The starting design is an 86-residue helical minibinder that lays two of its helices against a pyridoxamine 5'-phosphate oxidase-related FMN-binding protein from Halobacteria. Every structure and outcome here is computed, with nothing measured in a laboratory.

Target sequence: MEIVENTLESSIDEVLARPLFCFLGTTAPTGEPRVSPLWFLWEDEYVWILGDTVGKSYTGRIEARPESAVAVVDAEPTSGRVHHVGMRGRAELVALDADRVRRLLGNYLGDDPDQWDPRFVDLDPERWSFVRFSPETVVARDQSFAPSLADE

Starting binder sequence: GVEFWEDMYEIFKELYQEFEEEGELGDEELKQQLLDLMQQYKEELQKLENDPVFQQGGQNPELMQKLFILMNQIMEVIQKIMFKNQ

Modelled complex:
């Protein structure tokens, strides 16, 4: 991947490791841009998303047109911190990996799967796939305003 | 600049359309919260775009703080809608 711009004082990896959600940009068959809000895992320089191939349209859009975008925003109102990571690249559907599913869901639901809402247990591999997004270009910007990254 | 705040508003509009087309706006309270916050965001964004200090390259911390709070509130409502439809 090519880092086109980076104005963060922290690293891009640190922003993408936080339990934020991403905005996945895909293209409808009509050529119209679409945006989906999704949980994600940043691992091995991919953005991993659990994709519902039955209930969500973005998975079919990716199969038809792999060109995609991912944006992540880390905003903290008390400090005025705004970190933005925008990525352009390509996405594809790949089979689930149980350990990667656990790591992704662990970021949002906690480290103990026994405490998770049962709906996140036993994801059907015929219905669910990973969306694996491969970033080709990355723009990372500090959009914070004064006071910058100060605590409360 | 204003470009970040404008881009976020466009994202929120496109995201609302996605929720609508996927049938994920069934919780009327969350739907109205999202619409109300997006309208407030749009109104504050227009004020920032028209602010003479900001147009001259300055900052308007009060308007930027309002947009920041609204953006965070919108993202929280989005998260709730996501959880309801996971």
């Amino acid at each position: 991947m090519e880092i086109v711009e980076n104005t963060l004082e922290s690293s891009i990896d640190e922003v993408l490791a936080r339990p934020l959600f991403c905005f996945l940009g895909t293209t409808a068959p009509t050529g119209e841009p679409r945006v989906s809000p999704l949980w994600f895992l940043w691992e091995d320089e991919y953005v991993w998303i659990l994709g519902d191939t039955v209930g969500k349209s973005y998975t079919g859009r990716i199969e038809a047109r792999p060109e995609s975008a991912v944006a992540v925003v880390d905003a903290e109102p008390t400090s005025g911190r705004v970190h933005h990571v925008g990525m352009r690249g390509r996405a594809e559907l790949v089979a689930l990996d149980a350990d990667r599913v656990r790591r992704l869901l662990g970021n949002y639901l906690g480290d103990d799967p026994d405490q998770w809402d049962p709906r996140f247990v036993d994801l059907d591999p015929e219905r669910w796939s990973f969306v694996r997004f491969s970033p080709e270009t990355v723009v990372a910007r500090d959009q914070s305003f004064a006071p910058s990254l100060a605590d409360e | 600049g204003v470009e970040f705040w404008e881009d976020m508003y466009e994202i929120f509009k496109e995201l609302y359309q996605e929720f609508e087309e996927e049938g994920e706006l069934g919780d009327e309270e969350l739907k109205q919260q999202l619409l109300d916050l997006m309208q407030q965001y749009k109104e504050e964004l227009q004020k920032l775009e028209n602010d003479p200090v900001f147009q001259q390259g300055g900052q308007n911390p009060e308007l930027m703080q309002k947009l920041f709070i609204l953006m965070n509130q919108i993202m929280e409502v989005i998260q709730k809608i996501m959880f309801k439809n996971q």

Binder helix 1 begins with nonpolar contacts: F4, M8, I11, L15 and F19 cover a surface that includes target V73, F23 and P37. Farther along, binder E18, E21, E22 and the loop residue E24 meet a polar, basic patch formed by target R34, S36, K56, S57 and R61. Helix 4 runs from target F145 and P77, across F21, to W39 and R119.

Each mutant changes one binder residue in the working design, meaning the best design so far. A mutation carries forward only if it improves the prediction.

With I78→L, the predicted association of binder and target deteriorates sharply. The isoleucine, on helix 4, rests against target F21 and P37, whereas the mutant cannot be placed reliably on the target. Leucine has the same size and similar hydrophobicity but branches farther from the backbone, so this site probably depends on shape.

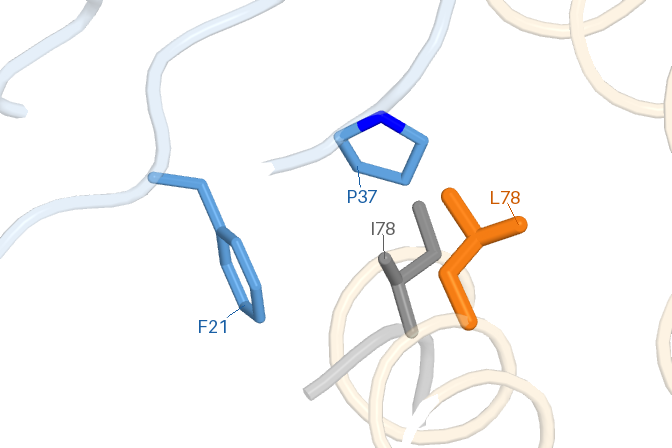
Binder I78→L, with the old side chain in gray, the new one in orange, and target F21 and P37 in blue. Throughout, dashed lines are the polar contacts of just the one model drawn; some don't hold up in repeat predictions, and the text doesn't count them.

F19→L is highly unfavorable for predicted binding. The phenylalanine reaches from helix 1 to target P37, and with leucine no dependable arrangement of the complex emerges. Aromatic rings often stack well on proline, and a smaller aliphatic side chain may be unable to replace that flat face.

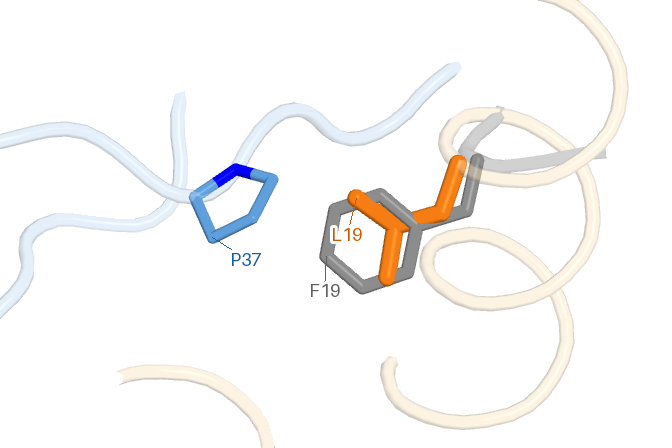
Binder F19→L beside target P37.

The E18→Y mutant is predicted to engage the target less strongly than the working design does. This helix 1 glutamate forms salt bridges with target R34 and R61, hydrogen-bonds to S36 and touches V35. Tyrosine lies against target S36 and P37 instead, and that packing apparently does not repay the lost polar interactions.

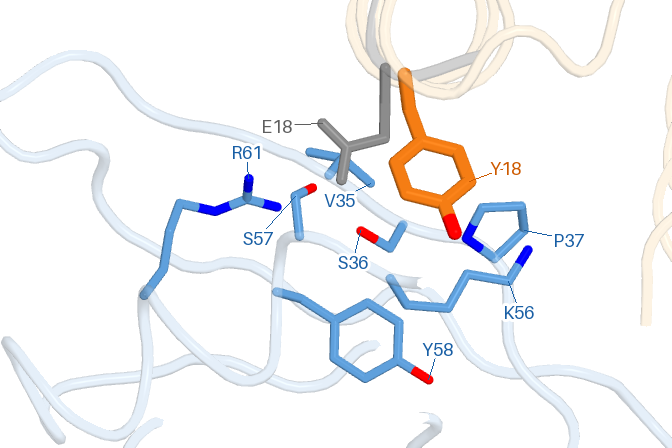
Binder E18→Y among target residues including V35, S36, P37 and R61.

Put simply, M75→W is expected to make the binder stick much less tightly. Methionine on helix 4 touches target F21, and tryptophan extends to F23 and V73 as well. Meanwhile, binder F4 loses target V73 and H84, and binder M8 loses target F23. The bulky ring seems to gain its contacts at the expense of helix 1.

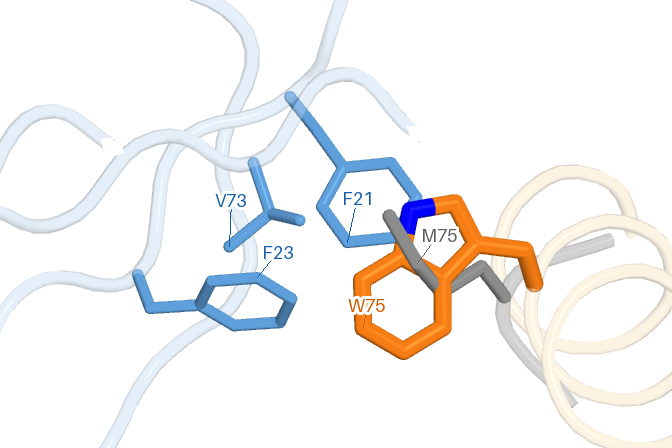
Binder M75→W with target F21, F23 and V73.

For the M82→Q mutant, the computed strength of binding shrinks greatly. Methionine, late in helix 4, nestles against target F21, P37 and L38, while glutamine only grazes L38 and a few other target residues. The binder shifts, picking up some contacts but loosening those of its own F4 and M8. A polar amide is probably a poor match for this nonpolar patch.

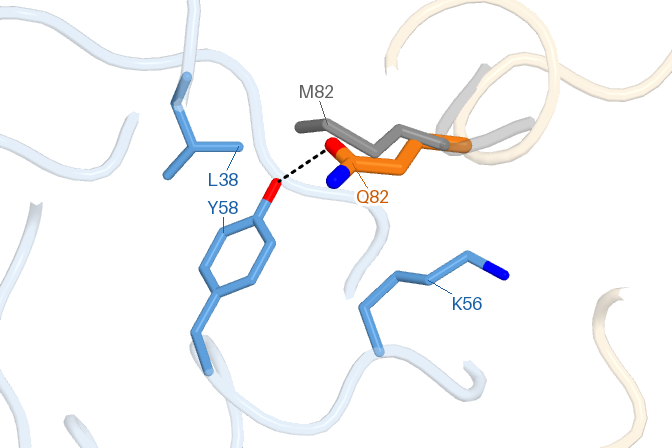
Binder M82→Q near target L38, K56 and Y58, with the old binder overlaid on the new pose.

Set against the working design, I78→W underperforms in predicted binding. Where isoleucine meets both target F21 and P37, tryptophan only brushes P37. The binder moves, bringing its I11 onto target V35 and P37 while its F4 leaves target V73, V82 and H84. Together with the leucine mutant, this suggests a space closely fitted to isoleucine.

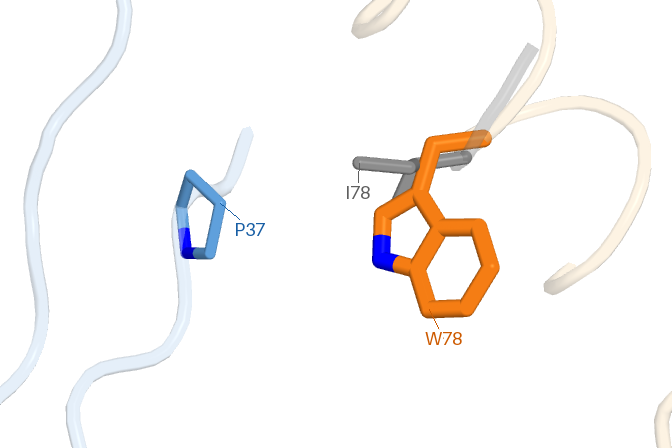
Binder I78→W near target P37, with the old binder overlaid on the new pose.

With F83→M, the modelled association improves. Phenylalanine, at the end of helix 4, contacts target W39 and makes a backbone hydrogen bond to target R119. Methionine keeps both and also reaches target F120, perhaps because a flexible chain settles against the two aromatic residues more easily than a rigid ring. This mutant becomes the working design.

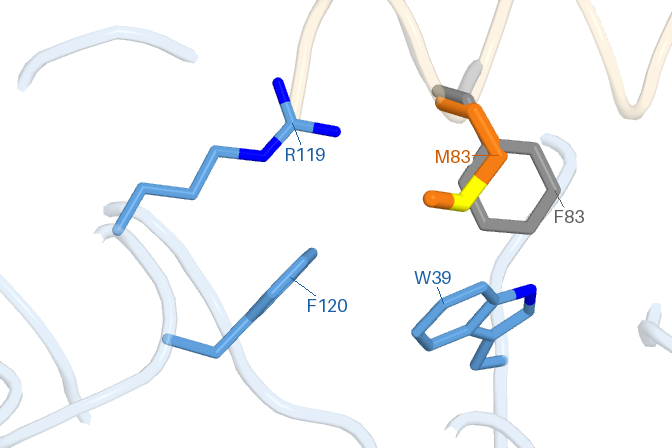
Binder F83→M with target W39, R119 and F120.

I11→V is unfavorable for predicted binding. Both side chains reach from helix 1 to target F23, but valine is one carbon smaller and may cover the ring less fully. A hydrogen bond that the working design makes from binder Q65 to the backbone of target P77 also disappears, though its part in the result is unclear.

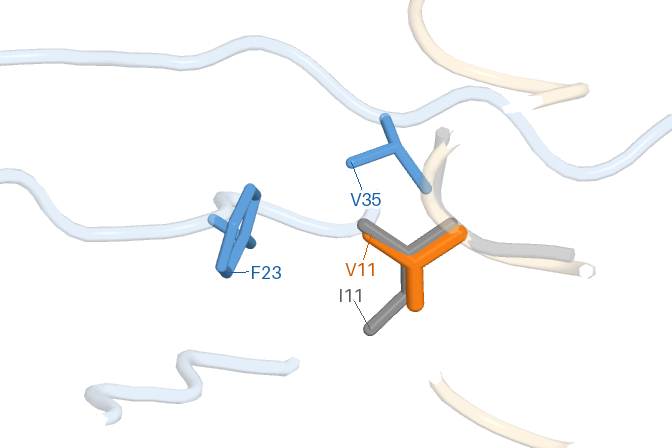
Binder I11→V beside target F23 and V35.

The E18→Q mutant is predicted to engage the target far less strongly than the working design does. The glutamate at this stage hydrogen-bonds to target S36 and pairs with target R61, and glutamine leaves the binder's placement uncertain. Because glutamine has nearly the same shape and can still form hydrogen bonds, the missing negative charge is the likely cause.

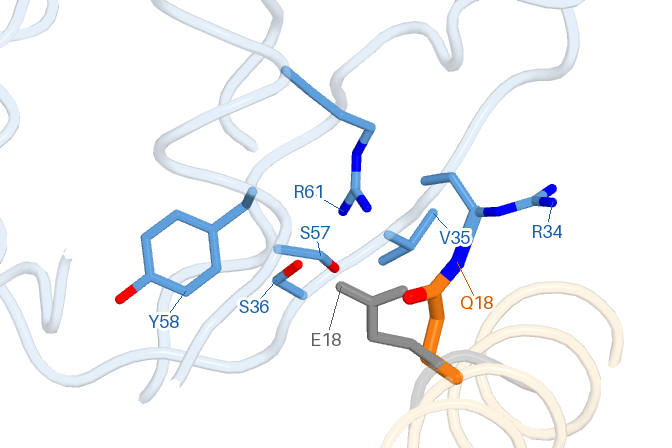
Binder E18→Q among target residues including R34, S36 and R61.

In short, E22→D makes the binder hold much less tightly in the prediction. Glutamate, near the end of helix 1, hydrogen-bonds to target S57, and aspartate bonds to both that serine and its backbone. Yet binder F4 loses target H84, and binder M8 loses target V73. The shorter side chain may draw one end of the helix inward and unsettle the other.

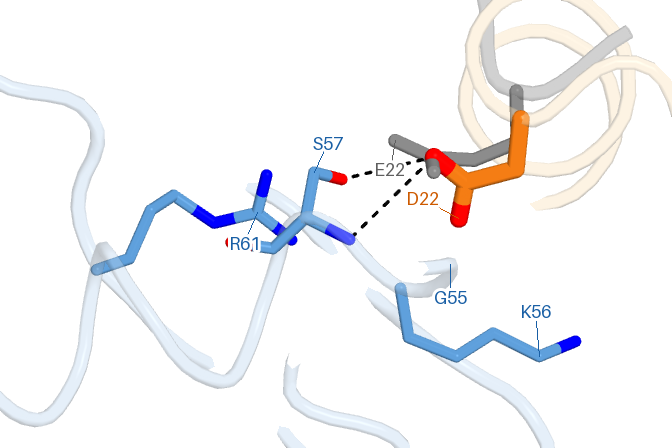
Binder E22→D with target G55, K56, S57 and R61.

For the E21→K mutant, the expected strength of binding falls. Glutamate on helix 1 forms a salt bridge with target R34. Lysine still touches that arginine but brings a positive charge close to it, so an attraction has presumably become a repulsion.

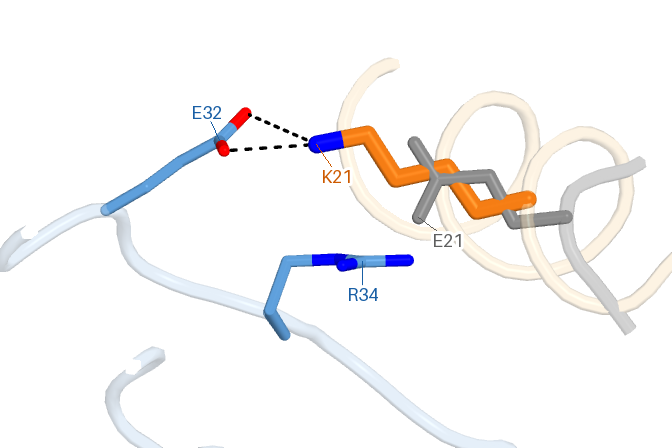
Binder E21→K beside target E32 and R34.

Compared with the working design, N72→M comes out about level in predicted binding. Asparagine on helix 4 lies against target P77, and methionine adds a contact with target A75. The extra nonpolar contact brings no evident benefit, and asparagine stays.

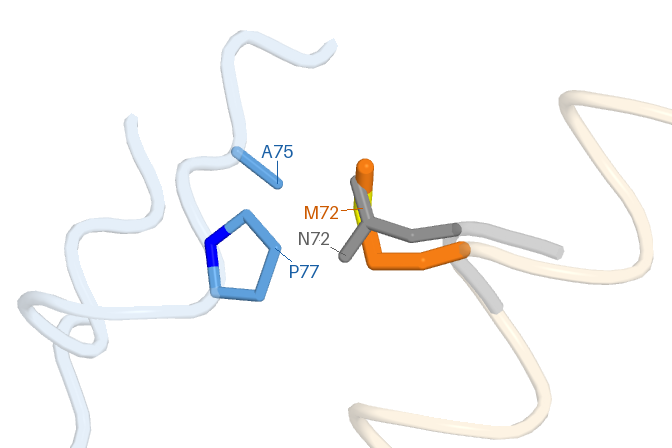
Binder N72→M beside target A75 and P77.

With E18→G, the computed association deteriorates severely. Glycine has no side chain to reach target S36 or R61, and it makes no lasting contact with the target. It may also destabilize helix 1, but loss of the carboxylate is the simpler inference, since the tyrosine and glutamine mutants share that loss.

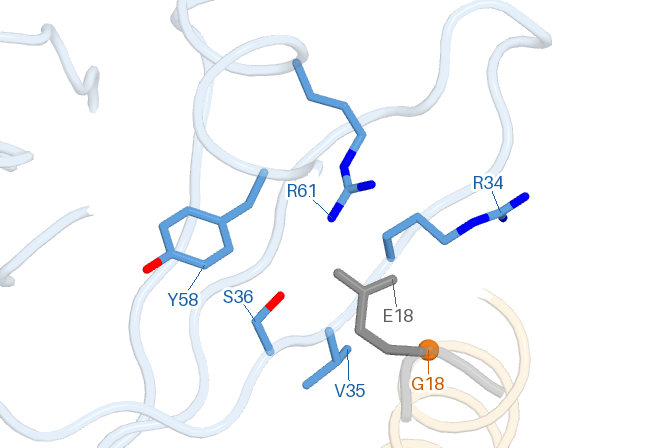
Binder E18→G with target R34, V35, S36, Y58 and R61.

F12→Y is unfavorable for modelled binding. This helix 1 phenylalanine only skims target F23, and tyrosine has no consistent target contact, although binder Q79 gains one with target F21. These contacts do not explain the decline.

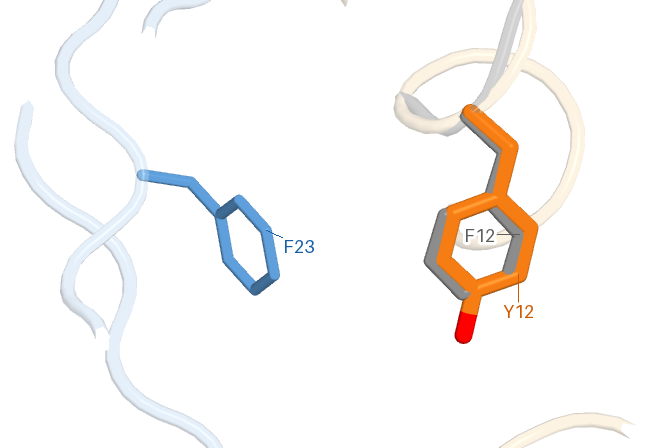
Binder F12→Y near target F23.

The E18→K mutant is expected to engage the target much more weakly than the working design does. The hydrogen bond to target S36 and the salt bridge to target R61 are gone, and lysine sits near the like charge of target K56. Aromatic, amide, minimal and basic replacements all fare worse here, which points to a need for an acid facing this basic patch.

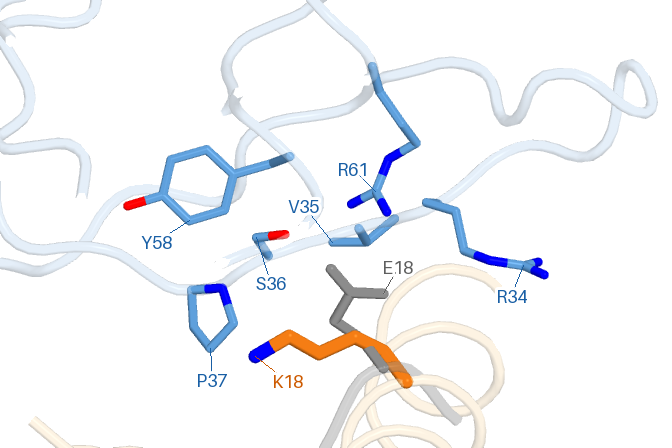
Binder E18→K among target residues including R34, S36, P37 and R61.

Put simply, E14→L is predicted to make the binder stick more tightly. In the working design this helix 1 glutamate lies on target P33 and V35 without a salt bridge, and leucine touches the same pair. Both partners are nonpolar, so leucine probably covers them without the cost of stripping water from a charge. The bond from binder Q65 to target P77 is lost despite the improvement, suggesting that it is dispensable. E14→L joins F83→M in the working design.

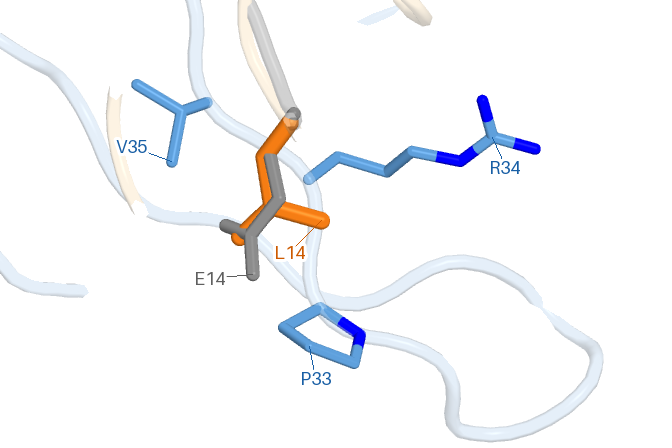
Binder E14→L with target P33, R34 and V35.

For the M71→E mutant, the predicted strength of binding stays about the same. Methionine on helix 4 rests on target V73, which glutamate hardly reaches. Binder Q65, I69 and N72 gain contacts around target A75 and P77, while binder F4, F68 and M82 give up some packing. The gains and losses may offset one another, and methionine is retained.

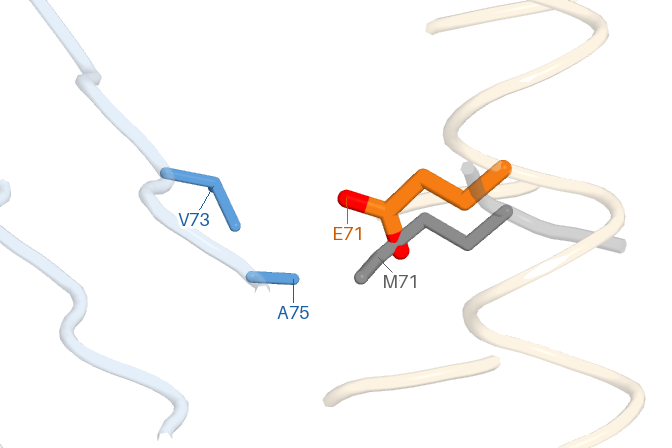
Binder M71→E beside target V73 and A75.

Set beside the working design, Q65→F roughly matches it in computed binding. The helix 4 glutamine now touches target F145 and P147 and hydrogen-bonds to the backbone of target S148. Phenylalanine keeps only F145, where contact between aromatic rings may make up for what is lost. The mutation is not kept.

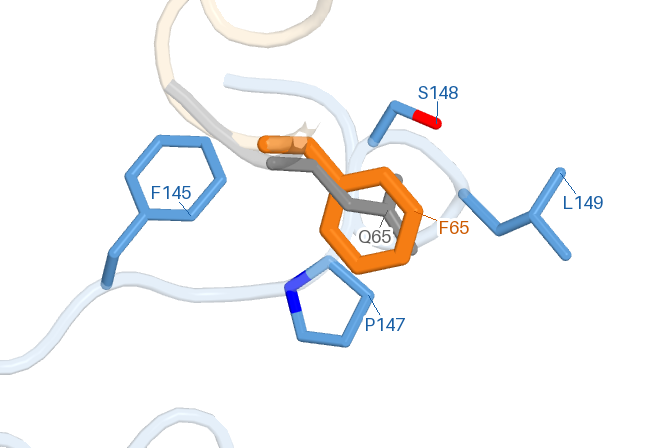
Binder Q65→F with target F145, P147, S148 and L149.

With F68→L, the predicted association improves. Leucine on helix 4 touches the same target residues as phenylalanine: A75, E76, P77, G80, V82 and F145. Around it, binder P61 gains target P147, binder I69 gains target P77, and binder Q65 recovers its bond to the backbone of that same P77. The smaller side chain may let the helix settle closer to these loops. The mutation is carried forward.

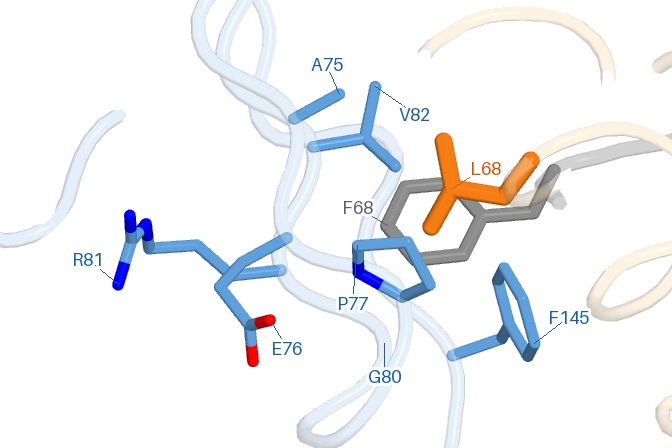
Binder F68→L among target residues including A75, P77, V82 and F145.

The best design overall is E14→L/F68→L/F83→M. It is predicted to bind far better than the starting design, with a confidently modelled interface.

Final binder sequence: GVEFWEDMYEIFKLLYQEFEEEGELGDEELKQQLLDLMQQYKEELQKLENDPVFQQGGQNPELMQKLLILMNQIMEVIQKIMMKNQ

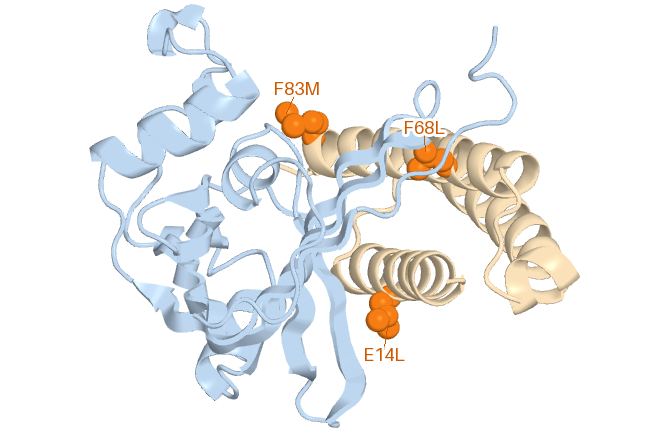
The final complex, with the target in pale blue, the binder in pale orange, and the side chains changed by E14→L/F68→L/F83→M as orange spheres.

Against this target, the predictions favor a closely fitted nonpolar core over target F21, F23 and P37. In the binder that means isoleucine at 11 and 78, phenylalanine at 19, and methionine at 75 and 82. Around this core they favor leucine at 14 against target P33 and V35, leucine at 68 between target P77 and F145, and methionine at 83 against target W39 and F120. The polar patch calls for acids: binder E18 for target S36 and R61, binder E21 for target R34, and the full length of binder E22 for target S57. Binder positions 65, 71 and 72 each tolerate the one replacement tried.

The predictions argue against removing the charge at binder position 18, reversing it at 18 or 21, putting tryptophan at 75 or 78, or placing a polar amide at 82. They also disfavor the mild-looking mutations I78→L, F19→L, I11→V, F12→Y and E22→D. Several weaker mutants gain contacts in one place while binder F4 or M8 loses them around target V73 and H84, so the favored side chain is one that suits its own site and leaves both helices seated.